Engineer: The target is a helix-turn-helix transcriptional regulator: MLANKQALFDIRIQKRLTQKDLALASGLSERTINTYESDIDNLRNARYKNVEKVANALGVSVDEIFLSTVSEKPKQTA

The starting nanobody, numbered sequentially, is: QVQLVESGGGLVQAEGSLRLSCLVSGDVDRLIVMGWYRQAPGKQREFVARIYIGDFTEYADSVRGRFTISKDNSKKTLYLQMGSLQPEDTAVYYCRLLYGNIYWGQGTQVTVSS

A model of the two together, with the target as the first chain:
Amino acid sequence: MLANKQALFDIRIQKRLTQKDLALASGLSERTINTYESDIDNLRNARYKNVEKVANALGVSVDEIFLSTVSEKPKQTA
Amino acid sequence: QVQLVESGGGLVQAEGSLRLSCLVSGDVDRLIVMGWYRQAPGKQREFVARIYIGDFTEYADSVRGRFTISKDNSKKTLYLQMGSLQPEDTAVYYCRLLYGNIYWGQGTQVTVSS
Repeated sequence: MLANKQALFDIRIQKRLTQKDLALASGLSERTINTYESDIDNLRNARYKNVEKVANALGVSVDEIFLSTVSEKPKQTA
Repeated sequence: QVQLVESGGGLVQAEGSLRLSCLVSGDVDRLIVMGWYRQAPGKQREFVARIYIGDFTEYADSVRGRFTISKDNSKKTLYLQMGSLQPEDTAVYYCRLLYGNIYWGQGTQVTVSS
């Protein structure tokens, strides 16, 4: 159980995507996705345009990527 | 060059059914994230359904239980089976693919008469 996991990781896993698949869908590198998931500060410091691409690929709002709870389902916005 | 072409729209009576198809052509080896959206006259385009490569599916509340999204990876085709259609389902339906960029189809008109 990964209580401290970022919402980005949880959403990706829920939707059954690998980091590679999310990267391809969003037009980012797999390394970038891994960087965003490894530390919330990397995501917070990312270009907003890149965060939008990730959120869009996951069908969630940008705000939902920053949620800290593991059990909360993201809202559908896209 | 990636192209999406929708088909299967038309005129149908209320409570009827339609099946939409979206053929993906071009250099796409996997249907990673695809979806259906619709736009009724005078309204913004809205989400209908989405399917991910692992077959996880999502639906707008307004269509849950009536519509079924599916795909055939070997045919590079996305489907939307629409049942129990109502006049409020009348819209242009668009197919979307996320594959590095965002790709949209041209749309197919669905008209549900009462």

Analyst: Every structure and binding outcome here is a computed prediction, not a measurement.

Engineer: If G54S were the only change to the nanobody, would binding stay the same?

Analyst: No, it is predicted to increase. In CDR2, glycine only grazes target R16. Serine rests against R16, hydrogen-bonds to it through its own backbone, and bonds to the backbone of target K15. A small polar side chain seems to suit this spot, and G54S is carried forward.

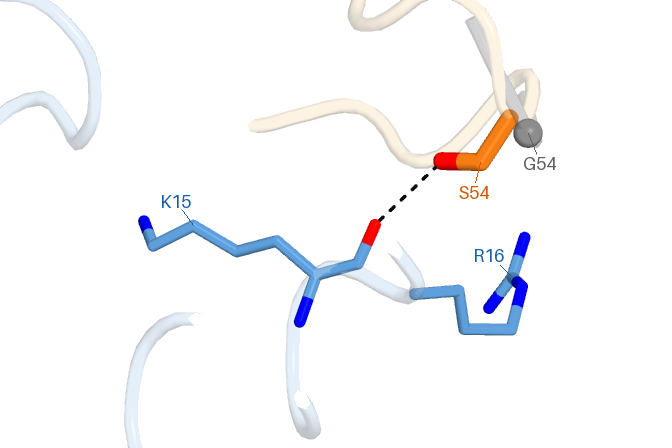
G54S beside target K15 and R16, with the old side chain gray, the new one orange and target residues blue. Each close-up shows one of several predicted models, with close polar atoms joined by dashes; some don't hold up in repeat predictions, and the text doesn't count them.

Engineer: Is a variant adding V33T, R96L, G100L and I102Q predicted to bind more strongly?

Analyst: No, far more weakly. L100 gains contact with target L24, but that position loses its backbone hydrogen bond with target A25, and L96 cannot replace arginine's bond to target N56. These losses may matter, though no single mutation can be blamed.

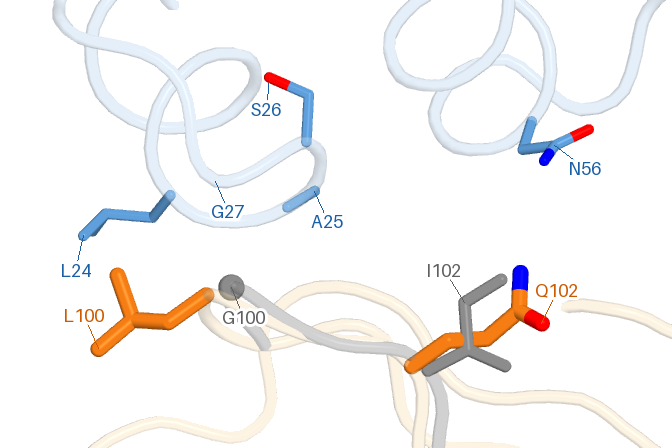
G100L and I102Q with target L24, A25, S26, G27 and N56.

Engineer: Does F56N compromise binding relative to the running best?

Analyst: Yes, predicted binding weakens. The phenylalanine lies against target K15 and R16, whose long carbon stems offer a nonpolar surface. Asparagine trades that packing for a hydrogen bond to the backbone of target Q14, apparently a poor exchange.

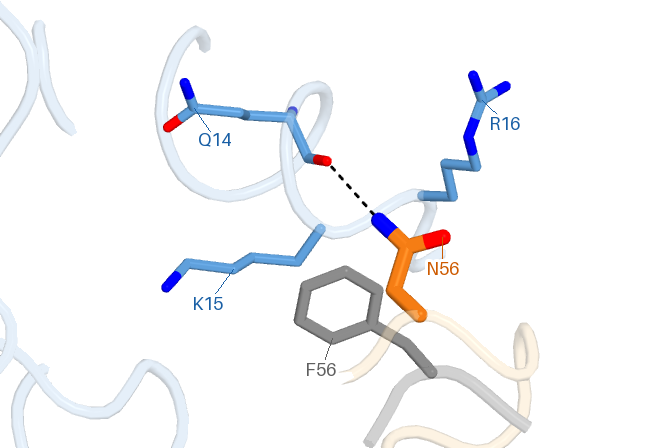
F56N with target Q14, K15 and R16.

Engineer: If G100Q were the only difference from the running best, would binding hold steady?

Analyst: No, it is expected to rise. This CDR3 position keeps its backbone hydrogen bond with target L24 and loses the one with A25, while the new side chain settles against L24. The added packing probably outweighs the loss. G100Q joins G54S in the running best.

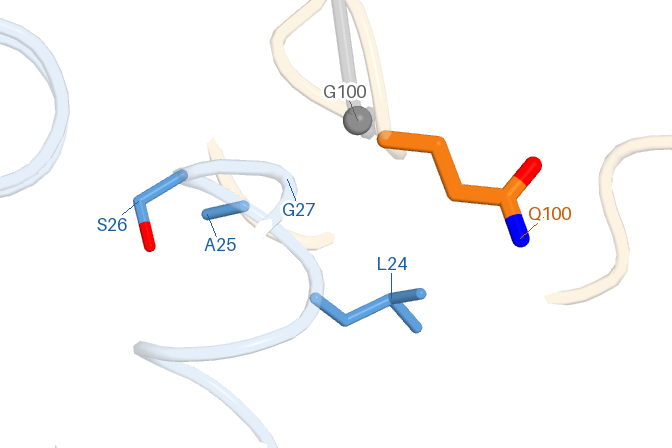
G100Q with target L24, A25, S26 and G27.

Engineer: Do I32P, V33I, S54D and L98E together give stronger predicted binding?

Analyst: No, much weaker, and the nanobody sits in a different pose. Binder positions 32 and 98 leave the patch formed by target D21, L24, A25 and A57. Binder E98 forms a salt bridge with target R12, and binder D54 with target R16, but these charge pairs apparently cannot make up for the original fit.

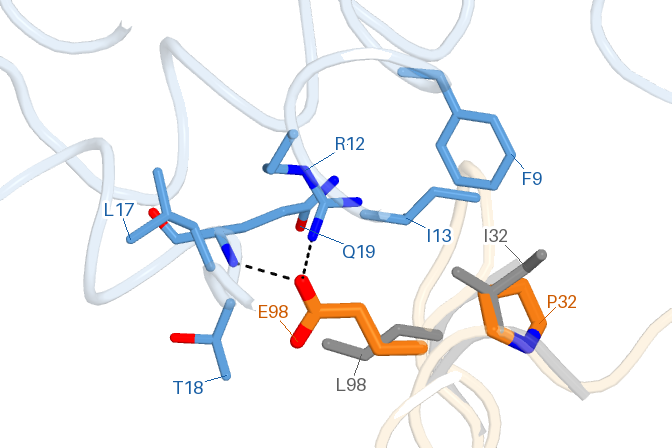
L98E and I32P, with the old binder laid onto the new pose, near target F9, R12, I13, T18 and Q19.

Engineer: Does combining I32V, I53V, S54G and Q100P compromise binding?

Analyst: Yes, severely, by the prediction. Both valines keep the isoleucines' contacts. However, glycine gives up the hydrogen bonds to target K15 and R16, and proline, which has no backbone NH, loses the bond with target L24 and lies against S26 and G27. Undoing both earlier gains is a plausible cause.

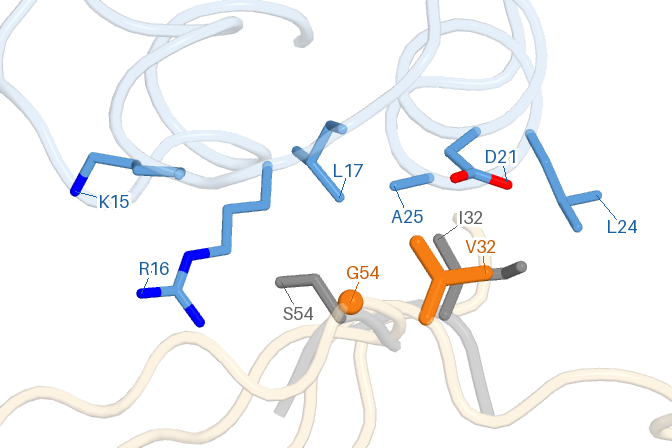
I32V and S54G with target K15, R16, D21, L24 and A25.

Engineer: With R30V, I32V, I53V and L98N, would binding remain the same?

Analyst: No, modelled binding increases. R30V removes a positive charge near target K20, while binder V32 and V53 preserve the packing around target D21. N98 gives up contact with target A57 but stays against A25 and hydrogen-bonds to target N56, which binder I102 now touches too. Less repulsion and the new bond could both help, though neither is isolated. All four mutations enter the running best.

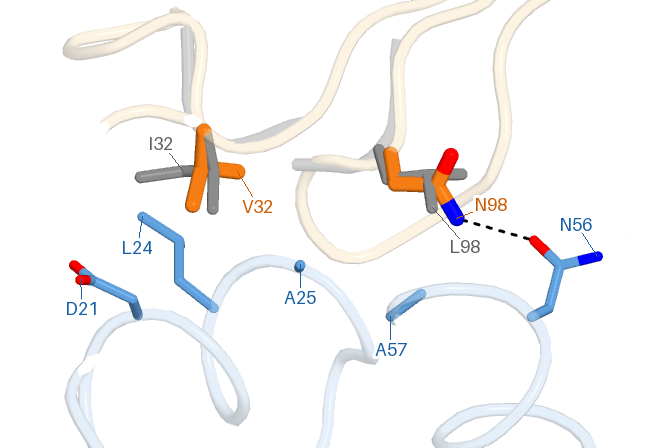
I32V and L98N with target D21, L24, A25, N56 and A57.

Engineer: Is the V33K variant predicted to bind more strongly?

Analyst: No, more weakly. Valine only brushes target A25 and A57, whereas lysine presses on A57 and bonds to the backbone of target N56. These added contacts don't explain the decline; partly burying a charge may be the cost.

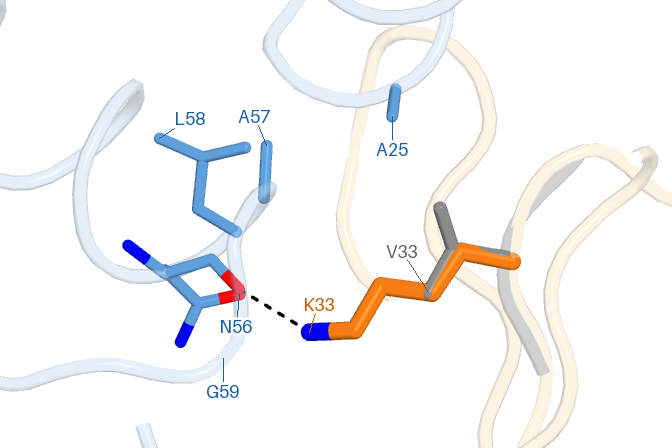
V33K with target A25, N56, A57, L58 and G59.

Engineer: Do V32L, R50T, Y59N and R96Y compromise binding?

Analyst: Yes, the prediction is far worse. In the running best, binder R50 hydrogen-bonds to the backbone of target A78, and binder R96 to target N56. Both arginines are replaced, but the variant cannot be placed reliably on the target, so there are no new contacts to interpret.

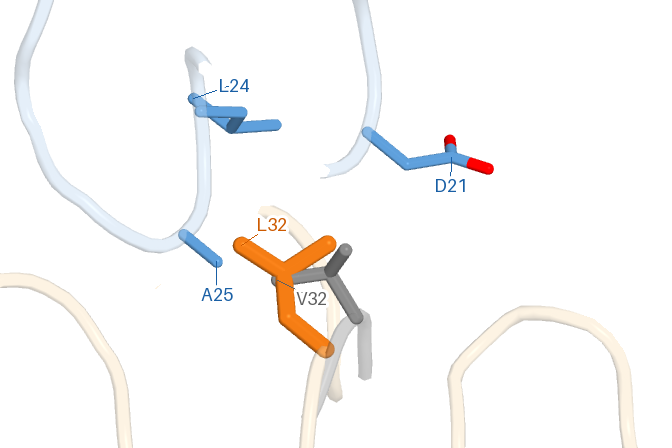
V32L with target D21, L24 and A25.

Engineer: If E58D were the only difference, would binding remain the same?

Analyst: Yes, it is predicted to be about the same. The shorter aspartate still forms the salt bridge with target K15, suggesting that either acid can reach it. The running best keeps E58.

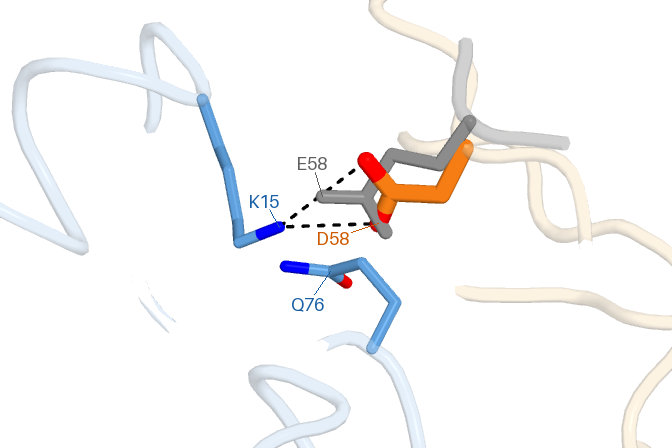
E58D with target K15 and Q76.

Engineer: Is stronger binding expected from V32L, R50Y, R96S and Y99R?

Analyst: No, it appears far weaker, and the pose shifts. Binder L32 reaches target L17 and A57, but positions 32 and 99 both come off target L24, and binder Q100 loses its backbone bond there. The arginines' hydrogen bonds to target A78 and N56 also go. Any of these losses could contribute.

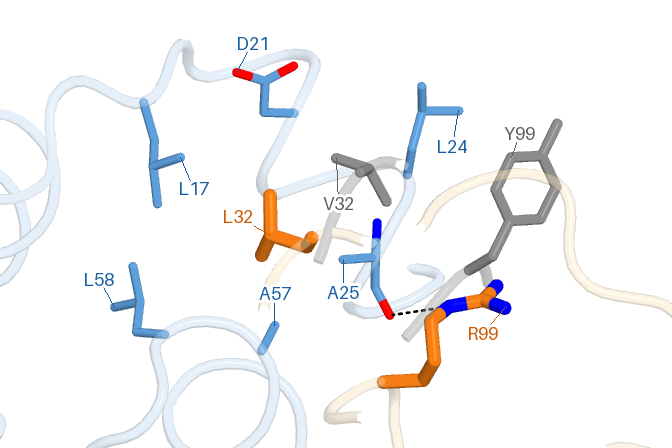
V32L and Y99R with target L17, D21, L24, A25 and A57.

Engineer: Does the set V30D, F56S, N98L and Q100F hurt binding?

Analyst: Yes, computed binding drops sharply. Serine replaces the ring's packing against target K15 and R16 with hydrogen bonds, and L98 loses the bond to target N56. F100 keeps its hold on target L24, although binder Y99 lets go. The trade at binder position 56 resembles F56N and may be part of the cause.

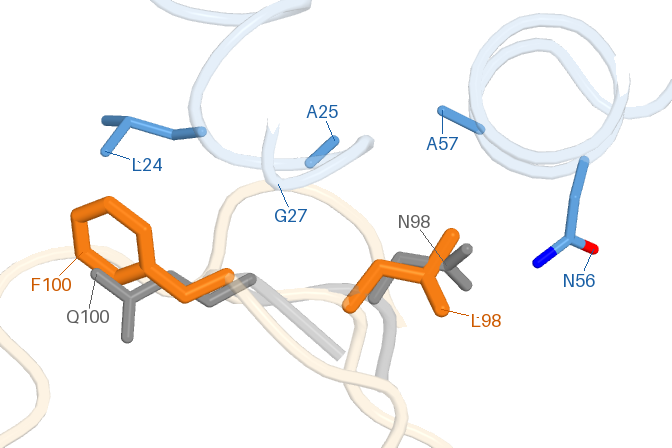
N98L and Q100F with target L24, A25, G27, N56 and A57.

Engineer: Would R50F alone leave binding unchanged?

Analyst: No, it is predicted to decrease. Phenylalanine still meets target G59 but cannot donate arginine's hydrogen bond to the backbone of target A78. Binder S54 also loses its backbone bond to target R16. Bulk alone seems insufficient at position 50.

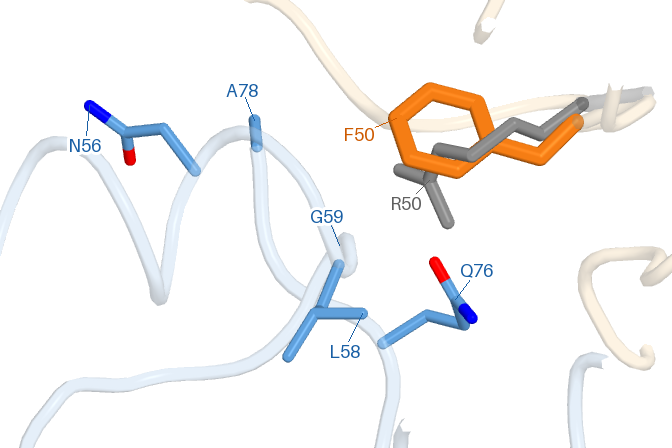
R50F with target N56, L58, G59, Q76 and A78.

Engineer: Is the variant with V53P, S54G, F56S and Q100M predicted to bind more strongly?

Analyst: No, much more weakly. Methionine preserves the contacts with target L24, so suspicion falls on CDR2. There, proline adds contact with target L17, but glycine loses the bonds to target K15 and R16, and S56 bonds to the K15 backbone while packing only against R16. Their separate effects are unknown.

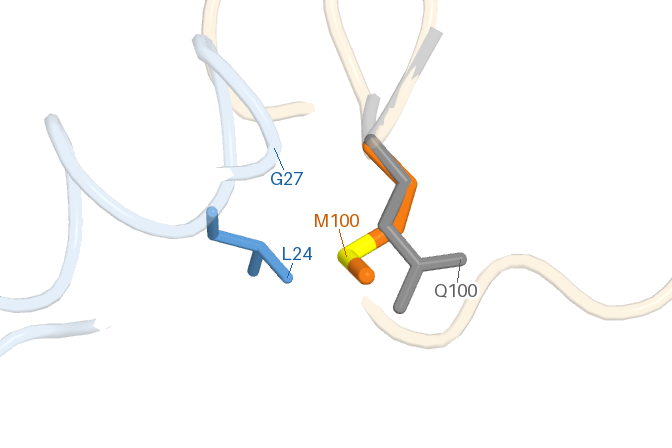
Q100M with target L24 and G27.

Engineer: Does F56I compromise binding?

Analyst: No, its predicted binding roughly matches the running best, which keeps F56. Isoleucine covers target K15 and R16 as the ring does, so nonpolar bulk seems to count more than aromaticity. Binder S54 loses its backbone bond to R16 here too, suggesting that this bond is dispensable.

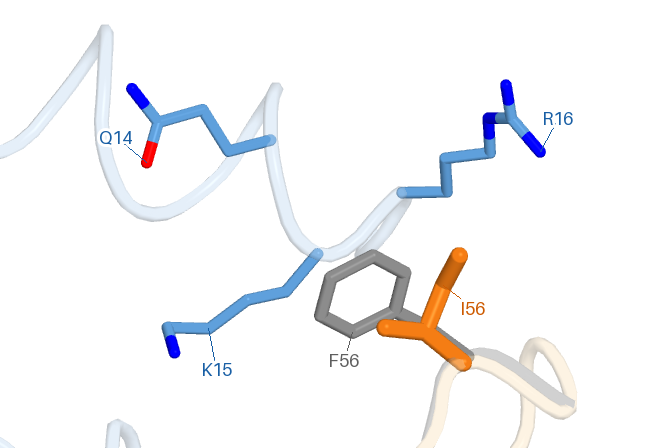
F56I with target Q14, K15 and R16.

Engineer: If Y52E were the only difference, would binding stay the same?

Analyst: No, it is predicted to fall steeply. Tyrosine nestles against target K15 and L17 and hydrogen-bonds to both K15 and the backbone of target L58. The glutamate variant has no dependable pose, so its contacts are unknown, but the ring and hydroxyl probably serve as an anchor.

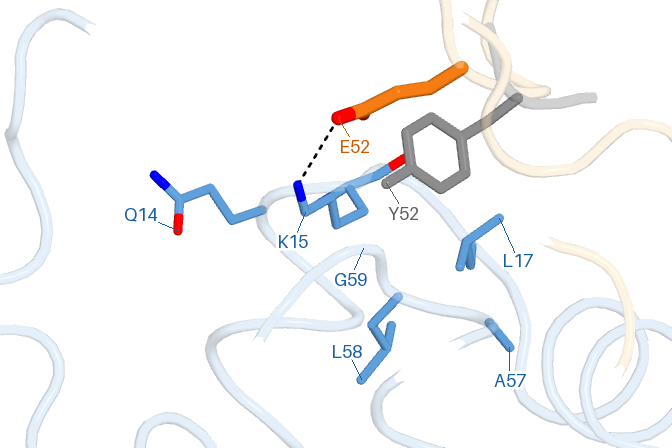
Y52E with target K15, L17, A57 and L58.

Engineer: Which design is best overall?

Analyst: The one carrying R30V, I32V, I53V, G54S, L98N and G100Q. It has a confidently modelled interface and is predicted to bind far better than the start: QVQLVESGGGLVQAEGSLRLSCLVSGDVDVLVVMGWYRQAPGKQREFVARIYVSDFTEYADSVRGRFTISKDNSKKTLYLQMGSLQPEDTAVYYCRLNYQNIYWGQGTQVTVSS

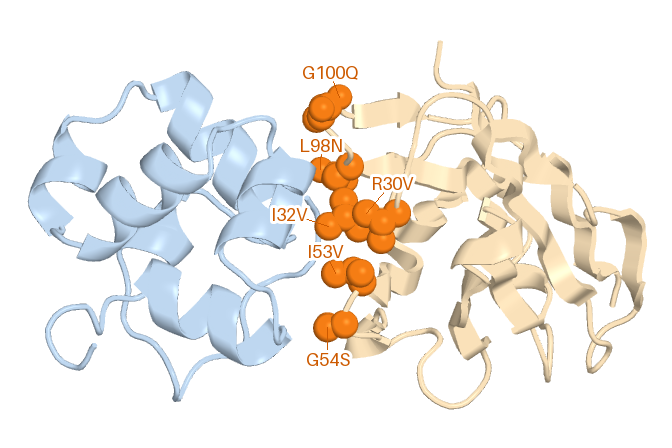
The final complex, with the target pale blue, the binder pale orange and side chains that differ from the start as orange spheres.

Engineer: What does this target want from a binder?

Analyst: Around target K15 and R16, the predictions favor a CDR2 with tyrosine at 52, serine at 54, a sizeable nonpolar residue at 56 and an acid at 58. Arginine at binder position 50 is preferred to phenylalanine, probably for its bond to target A78.

Along the target helix bearing D21, L24 and A25, they favor packing from binder V32, V53, Y99 and Q100, with binder R96 and N98 hydrogen-bonding to nearby target N56. An uncharged binder residue 30 may help near target K20. Of these, only Q100 is supported by a single mutation.

They argue against lysine at binder position 33, glutamate at 52, and swapping nonpolar packing at 56 for a small polar side chain, even one that adds a hydrogen bond.